# Fitting a nanobody to an AMP-binding enzyme domain

The surface this nanobody covers centers on a short strand bearing a methionine and a tryptophan, flanked by loops and helices that mix hydrophobic and charged side chains. It belongs to our target, an AMP-binding enzyme C-terminal domain-containing protein from Acidobacteriota. Every structure and outcome here is predicted, and none rests on a binding measurement.

Target sequence: MATGDKFFCDSEGYYHYCGRADDMLKVAGMWVSPMEVENALLGHPYIAEAAVVGATDERGLSYSVAHVVLRGNAQGSEKLAAEICEHVKARLVSYKVPREVRFCAELPKTVTGKIQRFKLRGA

Starting nanobody: QVQLVESGGGLVQPGGSLRLSCAASGSISRIDQMGWYRQAPGEQRESVASMNSAGNTGYADSVKGRFTISRDNAKNTVALQMNSLKPEDTAVYYCHAFAVVGDDLSEYWGQGTQVTVSS

Computed backbone of the complex, before any changes:
């Protein structure tokens, strides 16, 4: 995972996950892991990179936005965005499905290559 | 740290029922949300049901009407009542939580419990 989250199991068979909750979203009162949504997006054959961030509408209600970078020759379109949404709907509980899909040429990254999700908020 | 321990998995015939349970322990300030995920061999892990501390729920379409999530906030437990089980429900089921330790919100996962539905 590129987000810093980790899974491990200790020698007693106890499982605990000490991942960071950076960039966690709250949608309709429910927490959403951006990594879960990003992993579902990355299962789509045309998506090379994905970052999911929260946004707030004019009423103060939170929703999620998927920023995607397409592979090679693929071009963004309204038809492709709808296809991506259907891909995600088939794999996620409804409140986790992004409200918007935005096509990007690239995602903002640190010098070490980590995606800087905070730069996508409010865009 | 937070530990999530599942129980209640097993082998059941189609149409049967199982109840999964999960207890959270450790140095927990609060648990904002608990839920269940599942993963079948060769598949991605998928969310099944979630419940926040206010009682709001979300279910996967494939389990609505058959599965019921419940929480005991005082005991930091979550349960999944699974009725009318089908072979496609066969998977490892994982307890999941969004919990606050100190001031930090993080995700935590259990070890998983196997549910097998076959004749």
């Amino acid at each position: 995972m590129a987000t810093g989250d980790k899974f491990f199991c200790d020698s007693e068979g106890y499982y605990h996950y000490c991942g960071r909750a950076d960039d966690m979203l709250k949608v309709a009162g429910m927490w959403v892991s951006p990594m879960e949504v990003e992993n579902a997006l990355l299962g789509h054959p045309y998506i090379a990179e994905a970052a999911v961030v929260g946004a707030t509408d004019e009423r103060g209600l939170s929703y999620s936005v998927a920023h995607v970078v397409l592979r090679g020759n693929a071009q963004g379109s309204e038809k492709l965005a709808a296809e991506i949404c259907e891909h995600v709907k088939a794999r996620l509980v409804s409140y986790k499905v992004p409200r918007e899909v935005r096509f990007c040429a690239e995602l903002p990254k640190t010098v070490t290559g980590k995606i800087q999700r905070f730069k996508l908020r409010g865009a | 740290q937070v530990q999530l321990v599942e129980s209640g998995g097993g082998l059941v015939q189609p149409g049967g029922s199982l109840r999964l349970s999960c207890a959270a322990s450790g140095s927990i300030s609060r648990i904002d949300q608990m839920g269940w995920y599942r993963q079948a061999p060769g598949e991605q892990r998928e969310s099944v049901a979630s419940m926040n501390s206010a009682g709001n729920t979300g279910y996967a379409d494939s389990v609505k009407g058959r599965f019921t999530i419940s929480r005991d906030n005082a005991k930091n437990t979550v349960a999944l009542q699974m009725n009318s089980l089908k072979p496609e429900d066969t998977a490892v089921y994982y307890c999941h939580a969004f919990a606050v330790v100190g001031d930090d919100l993080s995700e935590y996962w259990g070890q998983g419990t196997q549910v097998t539905v076959s004749s």

Numbering runs sequentially along each chain, with no antibody scheme applied. All mutations are in the binder, and each design is compared with the parent sequence, meaning the best so far.

## The central strand and its neighbors

Binder Asp32 in CDR1 hydrogen-bonds to target Trp31, while Gly58 in CDR2 grazes target Met30, Val93 and Tyr95. What does D32E/G58Y do?

The design ranks far lower and has no reliable pose. A longer acid might misplace the hydrogen bond, or tyrosine might crowd the space beside glycine.

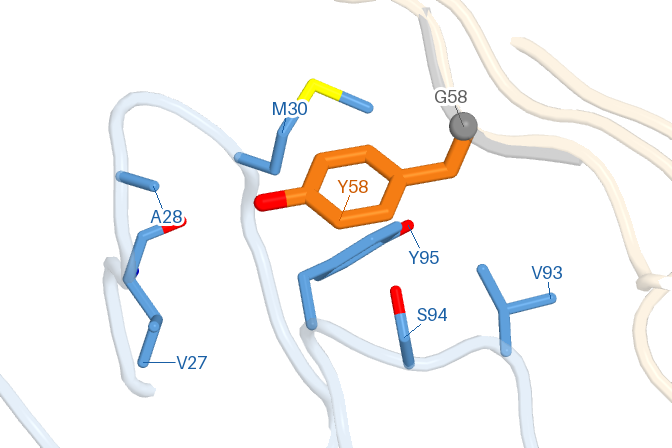
G58Y is overlaid on the parent pose, with the old residue gray, the new one orange, and target residues including Met30, Val93 and Tyr95 blue. Only one of the repeated predictions is pictured each time, with dashes for its possible hydrogen bonds; only those that persist from model to model count as bonds in the text.

In CDR3, Phe98 rests against target Met24 and Trp31, and binder Ser106 skims target Gly19. How does G58N/F98P/S106N fare?

It scores far below the parent sequence, with no settled placement. Proline removes both an aromatic ring and a backbone NH, making it a suspect, though its effect is not isolated.

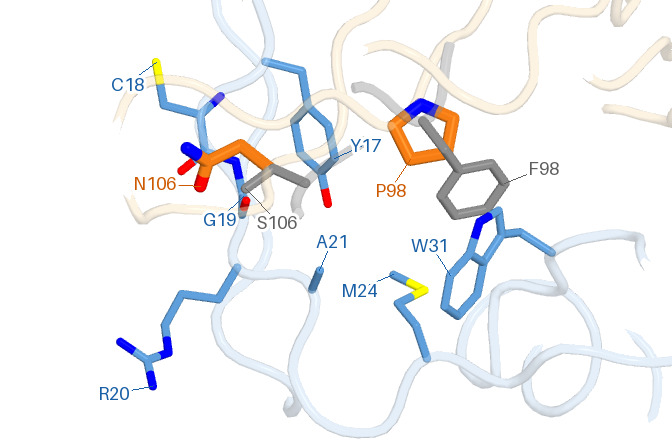
F98P and S106N are overlaid on the parent pose near target Gly19, Met24 and Trp31.

Binder Asn52 hydrogen-bonds to the backbone of target Gly29 and contacts target Met30, while binder Tyr59 brushes target Val93. What follows from N52K/Y59V in CDR2?

This is expected to be a much weaker binder, and its pose is uncertain. Lysine may be too long to reproduce asparagine's backbone bond, although the valine could contribute.

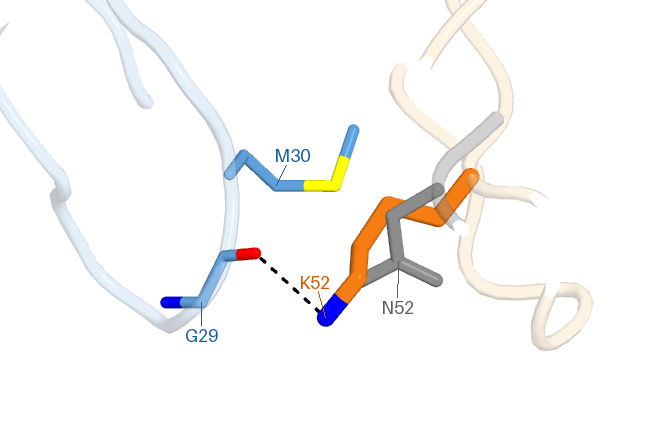
N52K appears beside target Gly29 and Met30.

What about Y59H/Y108I, which changes that CDR2 tyrosine along with a CDR3 tyrosine lightly touching target Tyr17?

The ranking is about the same, so the parent sequence stays. Binder His59 remains peripheral, while the pose shifts and Ile108 meets target Tyr15. Binder Val2 gains a backbone hydrogen bond to that tyrosine, but binder Phe98 and Glu107 leave target Met24. Gains and losses plausibly cancel.

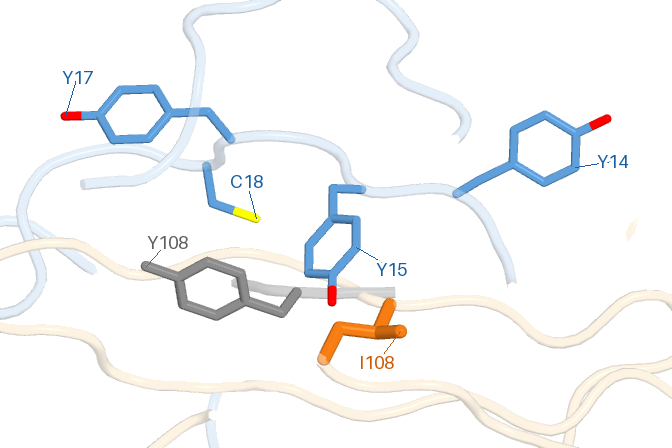
Y108I is shown with target Tyr14, Tyr15, Tyr17 and Cys18.

Binder Gln33 lies against target Met30 and Trp31 and hydrogen-bonds to the latter's backbone. Binder Asp32 also bonds to that tryptophan, and Asn56 in CDR2 grazes the methionine. Where does D32L/Q33N/N56I rank?

It ranks far lower, with no dependable pose. Leucine cannot make aspartate's hydrogen bond, which may loosen the hold on the strand, but the other mutations could matter as much.

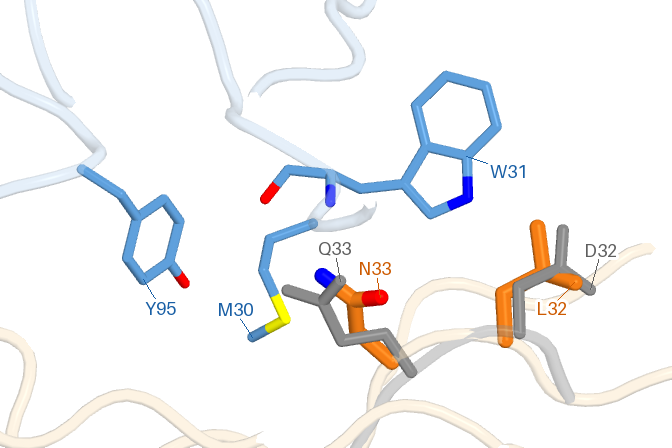
Q33N and D32L are overlaid on the parent pose by target Met30, Trp31 and Tyr95.

## The loop around target Gly19 and the flanking contacts

Ser50 in CDR2 hydrogen-bonds to target Tyr95. In CDR3, Leu105 leans on target Trp31 and binder Tyr108 skims target Tyr17. What happens with S50H/L105W/Y108S?

This design ranks higher and becomes the parent sequence. In a shifted pose, binder Trp105 spreads over target Cys18, Gly19, Arg20 and Met24, hydrogen-bonding to the backbones of Gly19 and Arg20. Binder His50 meets target Val93, framework Glu46 and Ser47 engage target Arg91, and binder Ser108 only brushes target Tyr15. Binder Asp32 loses its hydrogen bond. A broad indole plausibly suits the backbone exposed around a glycine, though the gain belongs to the combination.

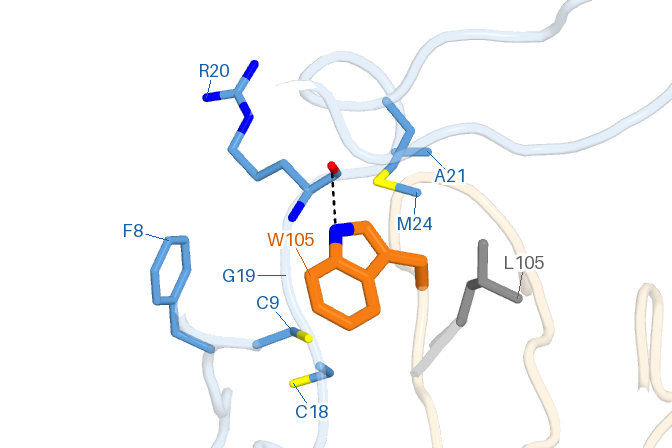
L105W is shown near target Cys18, Gly19, Arg20 and Met24, with the old binder overlaid on the new pose.

Ala54 in CDR2 has no steady target contact, and Asp104 in CDR3 just reaches target Gly19, Arg20 and Ala21. What should we expect of A54D/D104K?

The pair scores above the parent sequence and is carried forward. Binder Asp54 still lacks a steady partner and Lys104 remains marginal, so the contacts do not explain the gain.

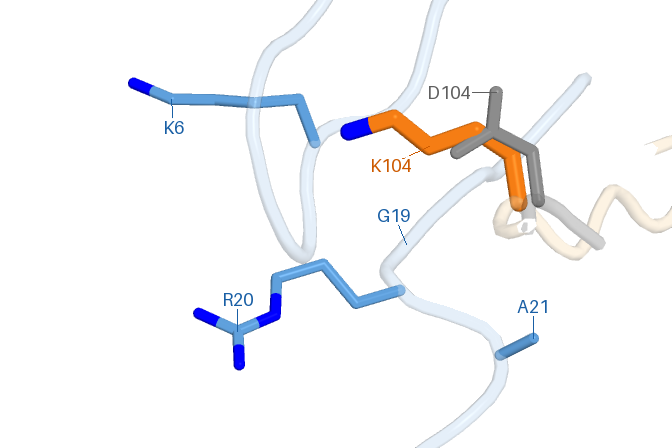
D104K is drawn with target Lys6, Gly19, Arg20 and Ala21.

Binder Tyr59 now skirts target Val93 and Ser94, while binder Phe98 contacts target Met24 and Trp31. How does Y59L/F98I compare?

It ranks about level and is not kept. Binder Leu59 stays at the edge, and Ile98 holds target Trp31 while releasing Met24. A smaller hydrophobic side chain apparently suffices here.

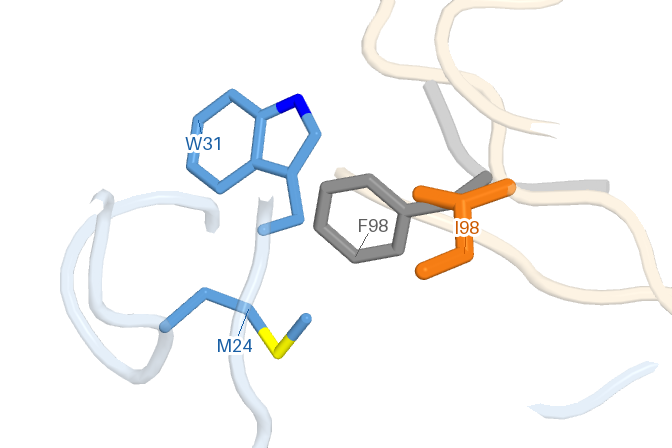
F98I is seen beside target Met24 and Trp31.

Binder Asp32 now only grazes target Trp31, and binder Trp105 covers target Tyr17 through Arg20 plus Met24. What comes of D32L/W105K?

The design is expected to be a weaker binder. The pose moves and binder Leu32 settles against target Trp31, but Lys105 gives up the loop packing and backbone bonds. That loss probably outweighs the new hydrophobic contact.

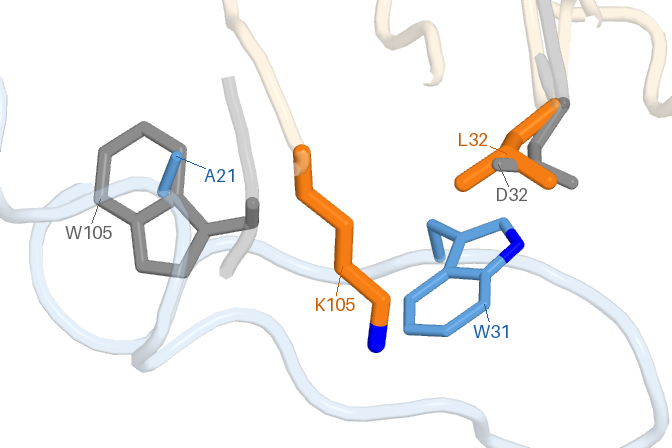
W105K and D32L appear near target Ala21 and Trp31, with the old binder overlaid on the new pose.

Thr57 in CDR2 lightly touches target Met30, as binder Ser106 does target Tyr17 and Cys18. Does T57A/S106N change the ranking?

It scores about the same, leaving the parent sequence in place. Both new residues keep the same glancing contacts, suggesting that these side chains carry little of the interface.

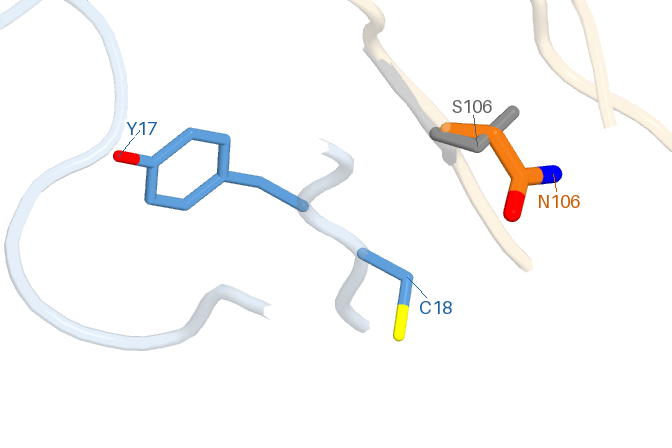
S106N is shown beside target Tyr17 and Cys18.

Suppose binder Ser106 changes together with Gly58, near target Met30, Val93 and Tyr95, and binder Phe98, against target Met24 and Trp31. Where does G58Q/F98Q/S106Y land?

It lands far below the parent sequence, with no trustworthy pose. Polar glutamine may suit the hydrophobic patch poorly. Replacing Gly58 also accompanies a large drop once again, so that position may need to stay small.

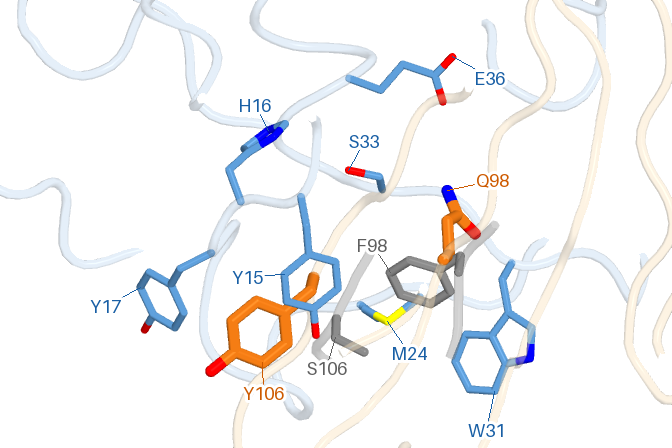
S106Y and F98Q are drawn with target residues including Tyr17, Met24 and Trp31.

## CDR1 and CDR3 around target Trp31

Binder Gln33 now adds a hydrogen bond with target Tyr95 to its strand contacts. Binder Lys104 skims the target loop that Trp105 covers. What is the effect of Q33D/K104L/W105L?

The ranking holds roughly steady, and the parent sequence is retained. Binder Asp33 keeps the strand contacts but loses target Tyr95. Binder Leu104 meets target Cys18, while Leu105 retains the backbone bond to target Gly19 and contacts Met24 and Trp31. Together with a salt bridge from binder Asp32 to target Lys26, these may offset the reduced loop coverage.

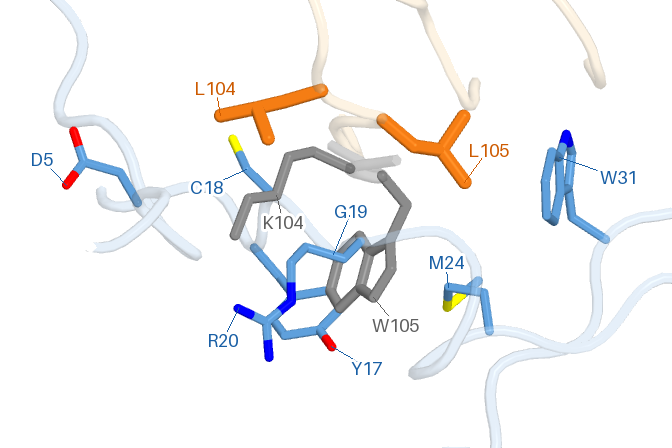
W105L and K104L appear with target Cys18, Gly19, Met24 and Trp31.

Binder Ser108 hydrogen-bonds to target His16 in the parent sequence. What if it and the loop-covering tryptophan revert to their starting identities, W105L/S108Y?

This design ranks lower. Binder Leu105 contacts target Ala21, Met24 and Trp31, and its backbone bond moves to Ala21. Binder Tyr108 lies against target His16 and Tyr17 without serine's hydrogen bond. Since leucine is tolerated in the previous design, any cost it carries seems to depend on its neighbors.

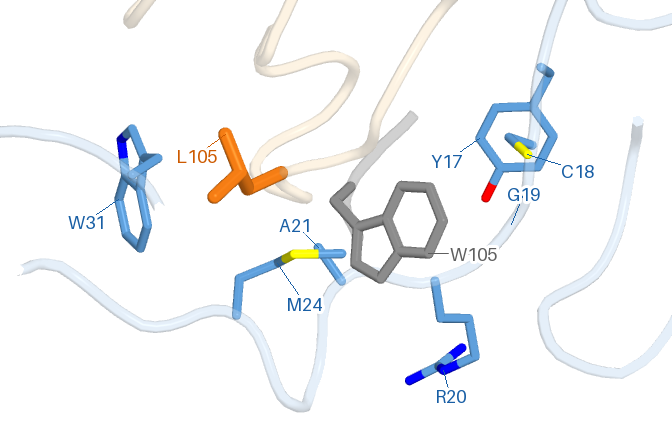
W105L is shown with target Tyr17 through Ala21, Met24 and Trp31.

Now consider binder Gln33 on the strand, Phe98 against target Met24 and Trp31, and binder Ser108 bonded to target His16. How does Q33E/F98W/S108R do?

It is expected to be a far weaker binder. Binder Glu33 and Trp98 keep their predecessors' partners, but Arg108 has no steady contact, and binder Gln1 and Gln3 lose contacts with the target. Those losses, a partly buried charge or an oversized ring could be responsible; the contacts alone hardly explain so large a drop.

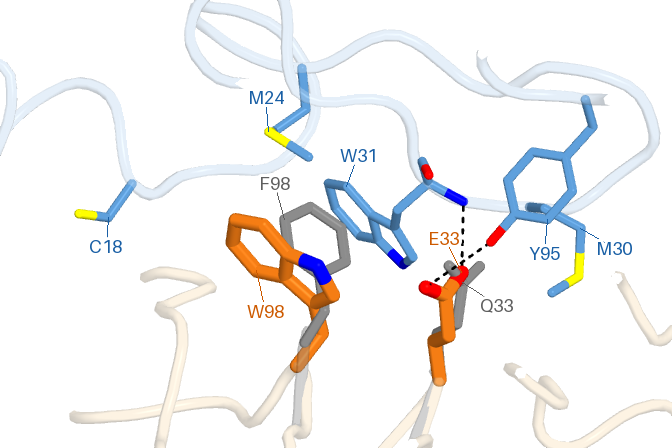
Q33E and F98W are seen with target Met24, Met30, Trp31 and Tyr95.

Binder Gln33 and Phe98 both contact target Trp31. What happens when they change through Q33D/F98I?

The design scores above the parent sequence and replaces it. Binder Asp33 keeps the bond to the backbone of target Trp31, and binder Asp32, Asp33 and Ile98 all nestle against that residue. Framework Gln44 gains a hydrogen bond to target Arg91, while binder Trp105 loses its bond to target Arg20. Each mutation has already appeared in a design that ranks level, so the smaller side chains may fit best together, or their earlier companions may mask a benefit.

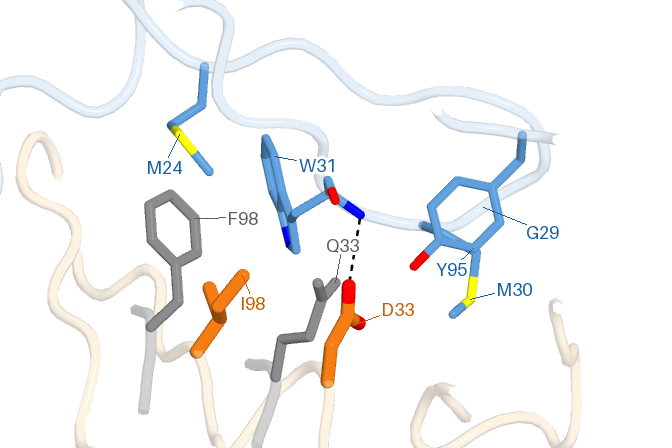
Q33D and F98I are drawn with target Met24, Met30, Trp31 and Tyr95.

With binder Asp33 bonded to the strand and Tyr59 brushing target Val93 and Ser94, what does D33Y/Y59M bring?

It ranks far lower and cannot be placed with confidence. Position 59 accepts histidine and leucine in other designs, so a bulky ring at 33 is the likelier cause.

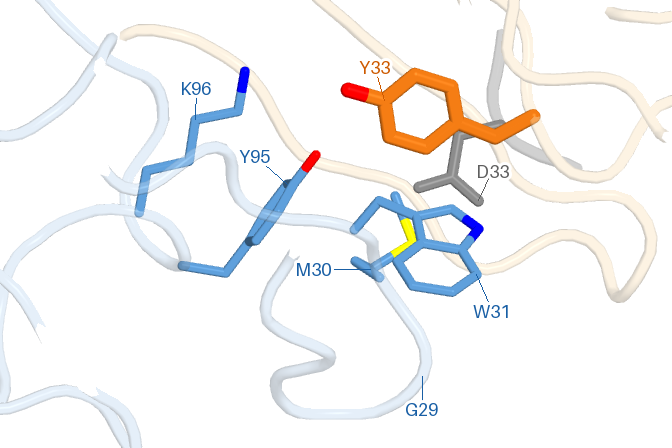
D33Y appears near target Met30, Trp31 and Tyr95.

In CDR3, Gly102 grazes target Ala21, and binder Ser106 now sits against target Cys18. How does G102L/S106N turn out?

It scores below the parent sequence. Binder Leu102 finds no steady partner, Asn106 only skims target Tyr17 and Cys18, and framework Gln44 loses its bond to target Arg91. The loop may need glycine's flexibility, or asparagine, tolerated earlier, may cost more now that serine makes a closer contact.

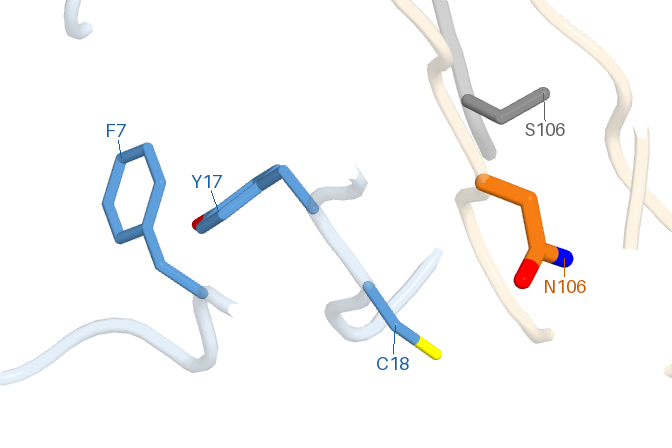
S106N is shown with target Phe7, Tyr17 and Cys18.

## The whole interface

The best design carries Q33D/S50H/A54D/F98I/D104K/L105W/Y108S. It ranks far higher than the starting nanobody, and its interface is predicted with confidence.

Its sequence: QVQLVESGGGLVQPGGSLRLSCAASGSISRIDDMGWYRQAPGEQRESVAHMNSDGNTGYADSVKGRFTISRDNAKNTVALQMNSLKPEDTAVYYCHAIAVVGDKWSESWGQGTQVTVSS

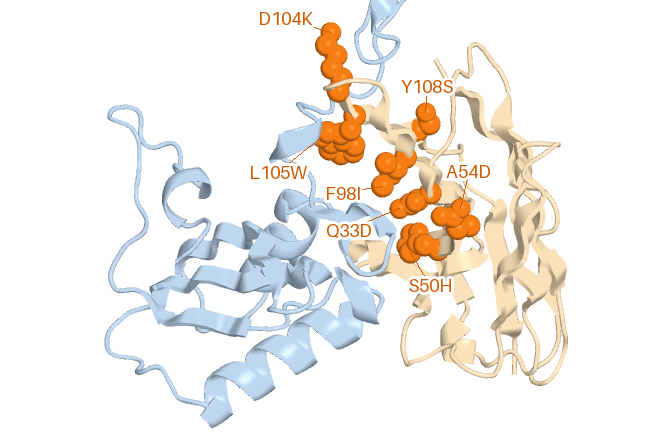
The final complex shows the target in pale blue and the binder in pale orange, with side chains that differ from the start as orange spheres.

So what does this target want? The predictions favor surrounding target Trp31 with binder positions 32, 33, 98 and 100, particularly with a short hydrogen-bonding aspartate at 33 paired with a hydrophobic isoleucine at 98. They favor tryptophan at 105 across the target loop from Cys18 to Ala21, with leucine an adequate substitute in only one of two later settings.

On the other flank, the favored design places binder His50 against target Val93 and Tyr95 and keeps binder Asn52 bonded to the backbone of target Gly29. Polar framework residues take part too, though no mutation tests them: Tyr37 bonds to target Glu36 and Lys96, and binder Gln44, Glu46 and Ser47 engage target Arg91. Binder Asp54 and Lys104 are favored as a pair, for reasons the contacts leave open.

The predictions disfavor designs that replace binder Gly58 or Gly102, put tyrosine at 33, use proline, glutamine or tryptophan at 98, or bring lysine to 52 or 105. Each of those warnings comes from mutations made in combination, so none is proof against a single residue.